# Side-chain changes in a minibinder against a Breoghania phosphopantetheine binding protein

The target is a phosphopantetheine binding protein from Breoghania, or possibly one domain of it.

Target sequence: MTFIVDNWVSADLFFKDQAPENARLEDTAITTQETVIRVLEDVVGTKNLNADSRFLDIGGNSLNLVEVLKQLRAKTGAAPSPRIFFDKQASSVAAISAAIDAQLHTSELAETAG

Starting binder sequence: SNEEKRIARLLREVMKHVQRGEKYSNDPKNKGKATKELKKARDLLFEIIEIIVENDIDDADIIREYSRLAQKVDKLLARQ

Predicted starting complex, target first:
């Protein structure tokens, strides 16, 4: 970083070549979906999940759901209803992520409206 | 805590519905009743999860008893 002698060229110009994928993803926020994937992979003990992966298909069950929900609440501030995790249509990574985002947006609207 | 006492009551209710559901499951004539009792137990287990998560409960005895009953309900429902 600072070892580059060409200090007259700003760090902003350097980021321009790599910024779309590197700097913005690395620093601060991961998406809700990435968080859901990490939690599911860690708690359920599996790999290579994607947006279409479904909780029951990957080894999710009533036993590991408690830890999944605890970690989702700790990392995002919201935990979806346990019921959706056993629903064929609503238990995908994408659907779980959308449920979390919806809860977070509802909380924001309540604070703004108040 | 009050939340842990509430969970203990709910676990006893789950156990009652599981026992009825298991008994009904032993007789093919009662398959509908077995399913009904086991779904009641499952609804109570969902309520317990919500309390555990909302209050960050990590009591090992609660988690163990929840897990035992949840596994049994899942197995019995799969047979219906």
């Amino acid at each position: 970083m600072t070892f580059i002698v060409d200090n007259w060229v700003s760090a902003d110009l350097f980021f321009k070549d790599q910024a779309p994928e590197n700097a913005r993803l690395e620093d601060t926020a991961i998406t809700t979906q990435e968080t859901v994937i990490r939690v599911l992979e860690d708690v359920v003990g599996t790999k290579n999940l994607n947006a279409d992966s479904r909780f029951l298909d990957i080894g999710g069950n009533s036993l590991n759901l408690v830890e999944v929900l605890k970690q989702l609440r700790a990392k995002t501030g919201a935990a979806p209803s346990p019921r959706i995790f056993f629903d064929k249509q609503a238990s995908s990574v994408a659907a779980i992520s959308a449920a979390i985002d919806a809860q977070l947006h509802t909380s924001e609207l309540a604070e703004t409206a108040g | 805590s009050n939340e842990e006492k509430r969970i203990a009551r709910l676990l006893r209710e789950v156990m009652k519905h599981v026992q009825r559901g298991e008994k009904y499951s032993n007789d093919p004539k009662n398959k509908g009743k077995a399913t009904k009792e086991l779904k009641k137990a499952r609804d109570l287990l969902f309520e317990i999860i919500e309390i555990i998560v909302e209050n960050d409960i990590d009591d090992a005895d609660i988690i163990r008893e929840y897990s035992r009953l949840a596994q049994k309900v899942d197995k019995l429902l799969a047979r219906q």

All structures and outcomes described here are computed predictions, not measurements.

## S to K at position 67

The S to K change at position 67 seems to help predicted binding. Both residues, on the binder's third helix, rest against target L63. Lysine's longer carbon chain may cover that leucine better, although it finds no new partner. This variant becomes the template, the design on which further changes are made.

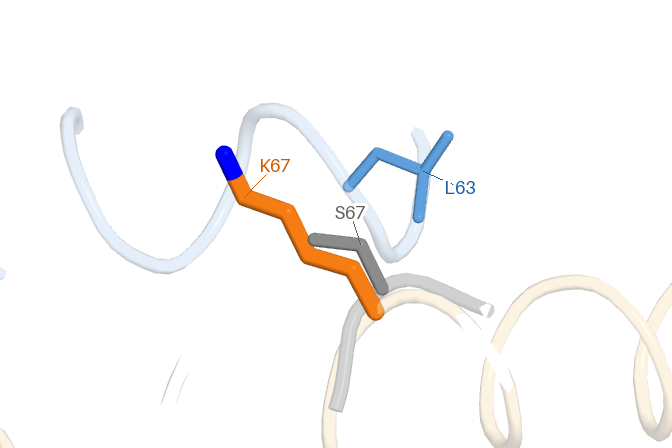
S to K at position 67 beside target L63, with the old side chain gray, the new one orange and target residues blue. Dashes in these pictures mark polar contacts in a single prediction; a bond that most other predictions lack is treated as absent in the text.

## E to V at position 50

With E to V at position 50, predicted affinity falls below the template's. Either side chain on the second helix touches target P82, and binder D56 even gains a salt bridge to target R73, so the contacts do not explain the loss. Glutamate stays.

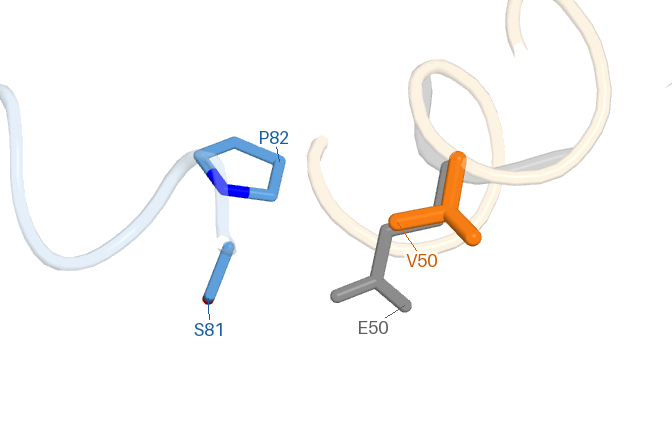
E to V at position 50, with target S81 and P82.

## V to W at position 53

With V to W at position 53, the binder is expected to bind far less tightly. The second-helix valine nestles against target L69, K70 and R73, whereas the variant cannot be placed reliably on the target. The indole is probably too large for this space, and valine is kept.

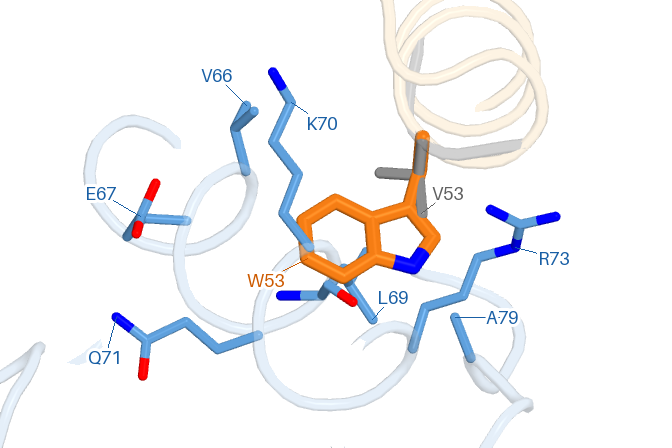
V to W at position 53, laid onto the template's pose, with target residues including L69, K70 and R73.

## I to V at position 49

Between the template and the variant with I to V at position 49, the better predicted binder is the variant. This second-helix residue meets the hydrophobic target residues L65, V66 and P82 in both. Shedding one carbon may let the helix settle more comfortably against them. V49 joins K67 in the template.

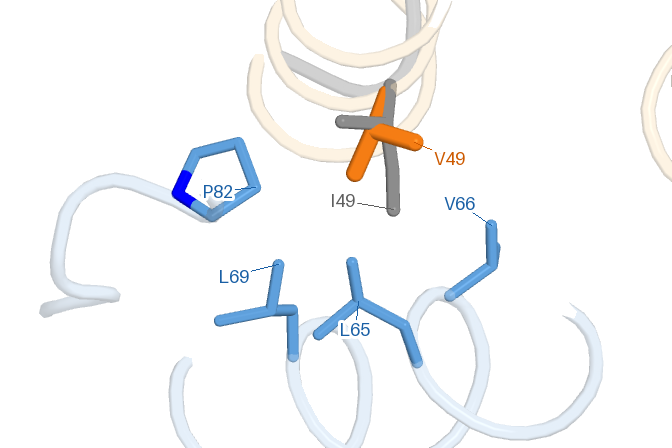
I to V at position 49, with target L65, V66, L69 and P82.

## Q to L at position 71

The Q to L change at position 71 appears to do little to predicted binding. Both side chains reach target L63 from the third helix, suggesting that extra hydrophobicity here earns nothing. Glutamine stays.

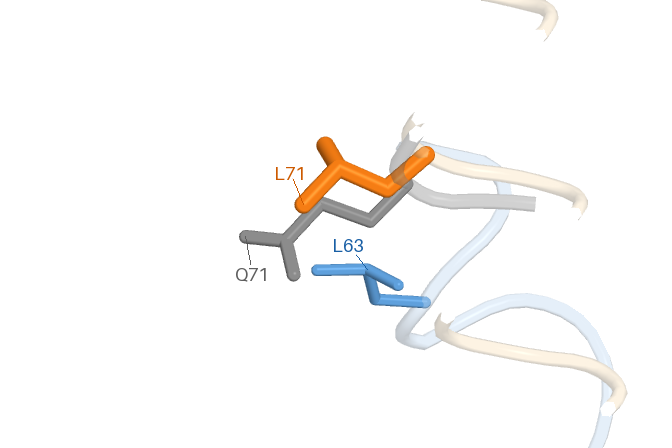
Q to L at position 71, with target L63.

## A to P at position 70

Modelled affinity drops sharply with A to P at position 70. Alanine only grazes target S62. Proline sits against it more fully, but binder V53 loses its backbone hydrogen bond to target R73, and binder Q71 leaves target L63. Lacking an amide hydrogen, proline plausibly distorts the third helix. The change is discarded.

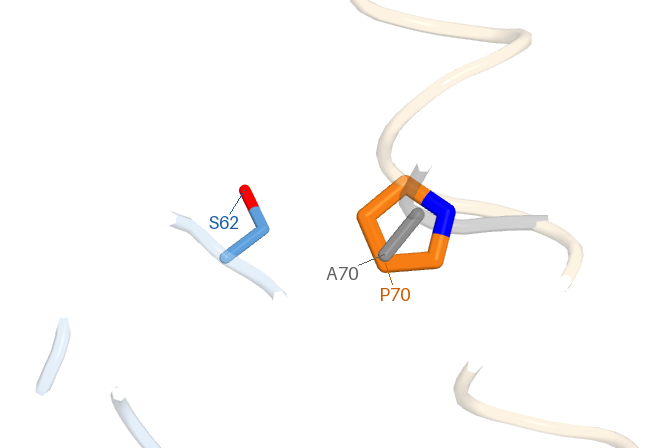
A to P at position 70, with target S62.

## E to D at position 54

With E to D at position 54, the binder is expected to bind about as tightly as before. A backbone hydrogen bond from this second-helix position to target R73 gives way to a glancing contact, so that bond seems to matter little. The template keeps glutamate.

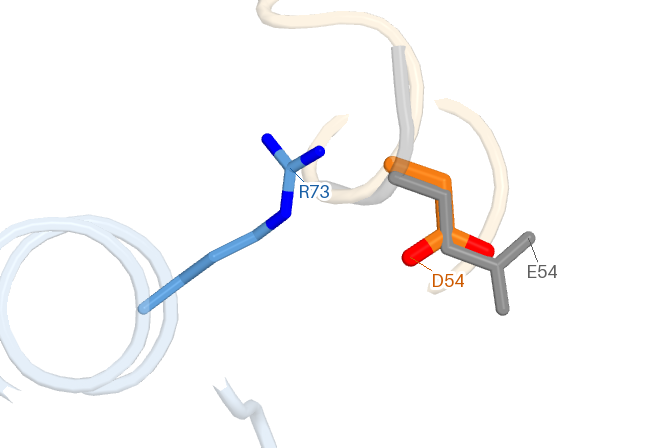
E to D at position 54, with target R73.

## Y to I at position 66

Against the variant with Y to I at position 66, the template is by far the better predicted binder. The third-helix tyrosine hydrogen bonds to the backbone of target S62 and lies against target V66. Isoleucine, shorter and without a hydroxyl, holds no lasting contact. A new salt bridge from binder D58 to target K70 apparently cannot compensate, and tyrosine stays.

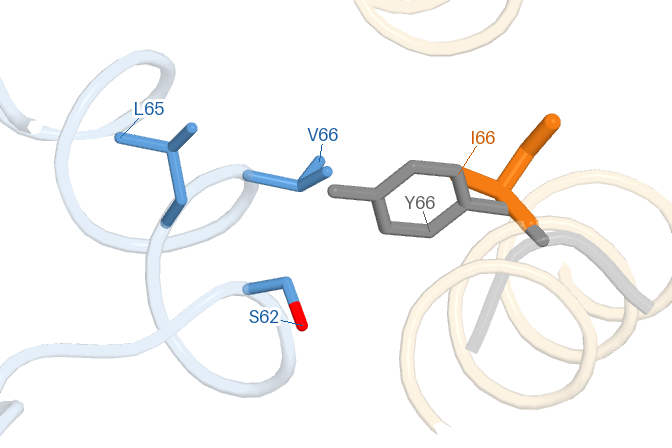
Y to I at position 66, with target S62, L65 and V66.

## D to F at position 43 and V to H at position 49

Together, D to F at position 43 and V to H at position 49 seem to hurt predicted binding badly. No dependable bound arrangement emerges. Phenylalanine cannot replace aspartate's salt bridge to target R83, and histidine brings a polar ring to the site facing target L65, V66 and P82. Either could be responsible, and neither is kept.

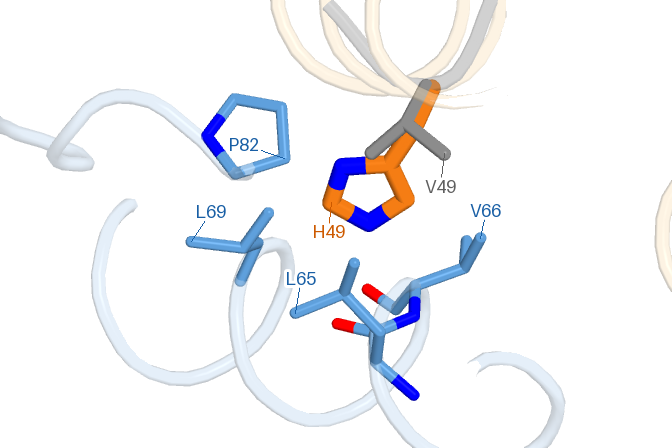
V to H at position 49, laid onto the template's pose, with target L65, V66, L69 and P82.

## D to E at position 74

Predicted affinity is essentially retained with D to E at position 74. Aspartate on the third helix already hydrogen bonds to target S62. The longer glutamate also bonds to that serine's backbone and leans against it, without evident benefit. The template is unchanged.

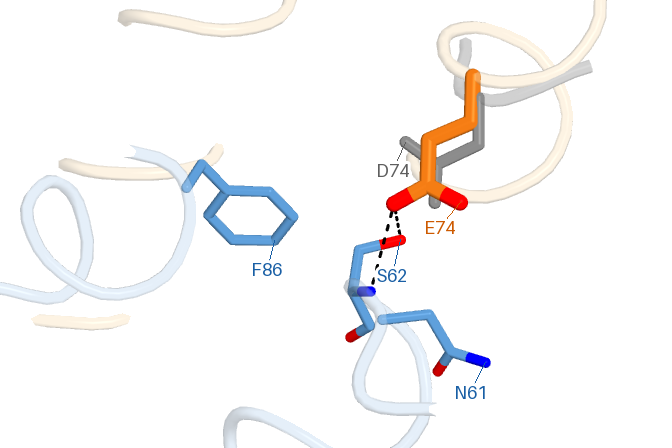
D to E at position 74, with target N61, S62 and F86.

## F to I at position 46 and Y to W at position 66

With F to I at position 46 and Y to W at position 66, much weaker binding is expected. On the second helix, isoleucine keeps phenylalanine's target partners P82, R83 and F86, but offers them no aromatic face. Tryptophan touches target S62 and V66 without tyrosine's hydrogen bond. The two effects cannot be separated, and both changes are dropped.

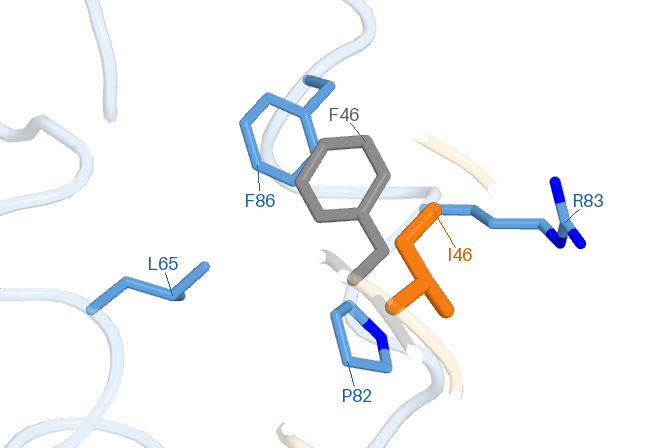
F to I at position 46, with target L65, P82, R83 and F86.

## Q to M at position 71

Neither the template nor the variant with Q to M at position 71 is clearly the better predicted binder. Methionine contacts target L63 as glutamine and leucine do, again suggesting a tolerant site. Glutamine remains.

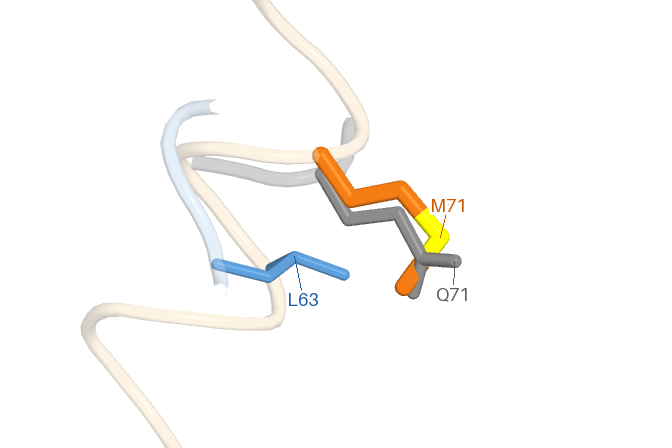
Q to M at position 71, with target L63.

## F to V at position 46 and E to R at position 50

Combining F to V at position 46 with E to R at position 50 appears to weaken modelled binding greatly. Valine still meets target P82 and R83 but no longer reaches F86. Arginine retains the contact with target P82 while reversing the charge near target R83. Lost packing, repulsion or both may contribute, and the template stands.

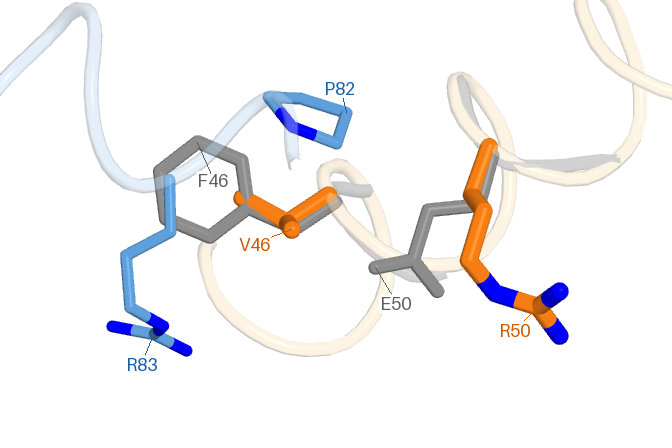
F to V at position 46 and E to R at position 50, with the template laid onto the new pose beside target P82 and R83.

## V to L at position 49 and I to Y at position 57

Computed affinity diminishes with V to L at position 49 and I to Y at position 57. Leucine adds target L69 to valine's partners, and loop position 57 keeps its backbone hydrogen bond to target K70. Binder K67 gains contact with target V66, but binder Y66 loses its bond to the target S62 backbone. Added bulk at either site may shift the binder, and neither change is adopted.

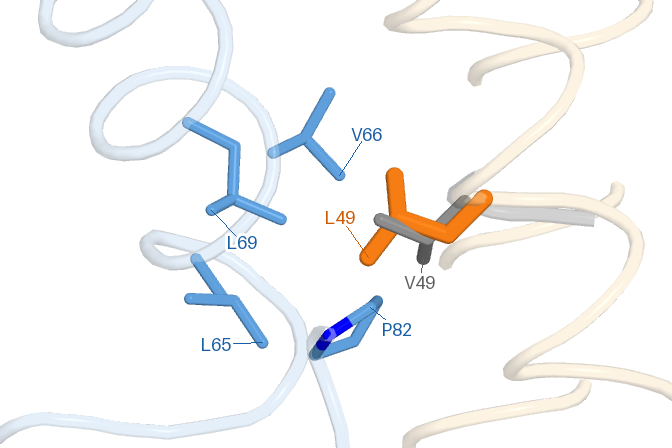
V to L at position 49, with target L65, V66, L69 and P82.

## Q to E at position 71 and D to E at position 74

With Q to E at position 71 and D to E at position 74, binding is expected to stay about level. Binder E71 still touches target L63, and binder E74 adds a bond to the target S62 backbone. Binder V53 loses its backbone hydrogen bond to target R73. These differences may be small or may cancel, and the template is retained.

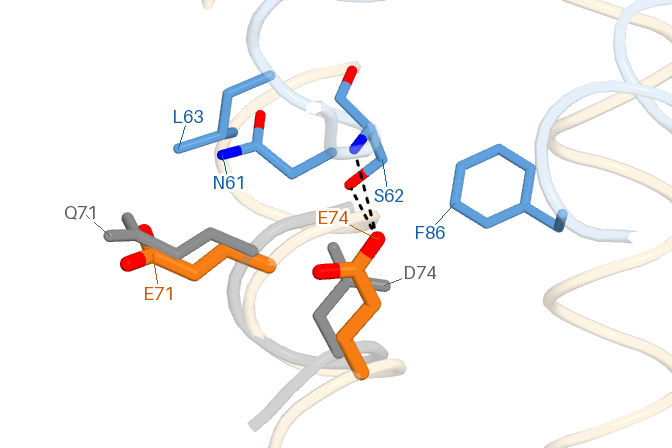
Q to E at position 71 and D to E at position 74, with target N61, S62, L63 and F86.

## D to E at position 43 and A to G at position 70

Of the template and the variant with D to E at position 43 and A to G at position 70, the variant is predicted to bind better. Glutamate preserves the salt bridge to target R83, and glycine, like alanine, only brushes target S62.

Elsewhere, binder R42 now meets target F86, binder E50 forms a salt bridge with target R83, and binder Y66 settles against target S62. Binder V53 loses its packing against target R73. A longer acid, a smaller residue at position 70, or both may let the binder reseat itself. Both changes are carried forward.

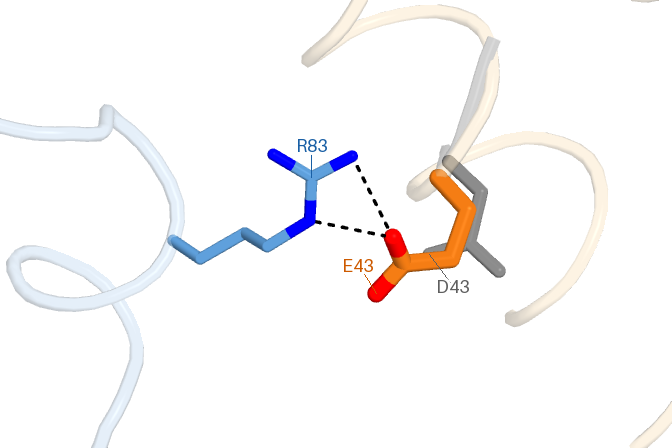
D to E at position 43, with target R83.

## The resulting design and the target's preferences

The best design overall carries D to E at position 43, I to V at position 49, S to K at position 67 and A to G at position 70. It is predicted to bind far better than the starting design, with a confidently modelled interface.

Final binder sequence: SNEEKRIARLLREVMKHVQRGEKYSNDPKNKGKATKELKKARELLFEIVEIIVENDIDDADIIREYKRLGQKVDKLLARQ

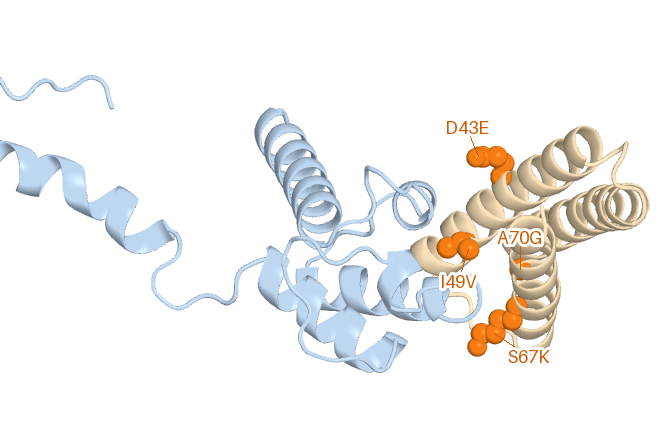
The final complex, with the target pale blue, the binder pale orange and side chains that differ from the start as orange spheres.

On the binder's second helix, the predictions favor compact hydrophobic residues: V49 against target L65, V66 and P82, and V53 against target L69. They also favor acids at positions 43 and 50 around target R83, and an aromatic F46 over target P82, R83 and F86, although the evidence for positions 43 and 46 comes only from paired changes. In the binder's loop, D56 pairs with target R73, and I57 makes a backbone hydrogen bond to target K70.

On the third helix, the predictions favor tyrosine at position 66 for its bond to the target S62 backbone, and lysine over serine at position 67 beside target L63. Either acid serves at position 74, position 71 accepts varied side chains, and position 70 accommodates alanine or, alongside E43, glycine.

The predictions argue against great bulk at position 53, proline at position 70, isoleucine at position 66 and loss of the acid at position 50. Less directly, they also discourage larger or polar residues at position 49 and loss of the ring at position 46.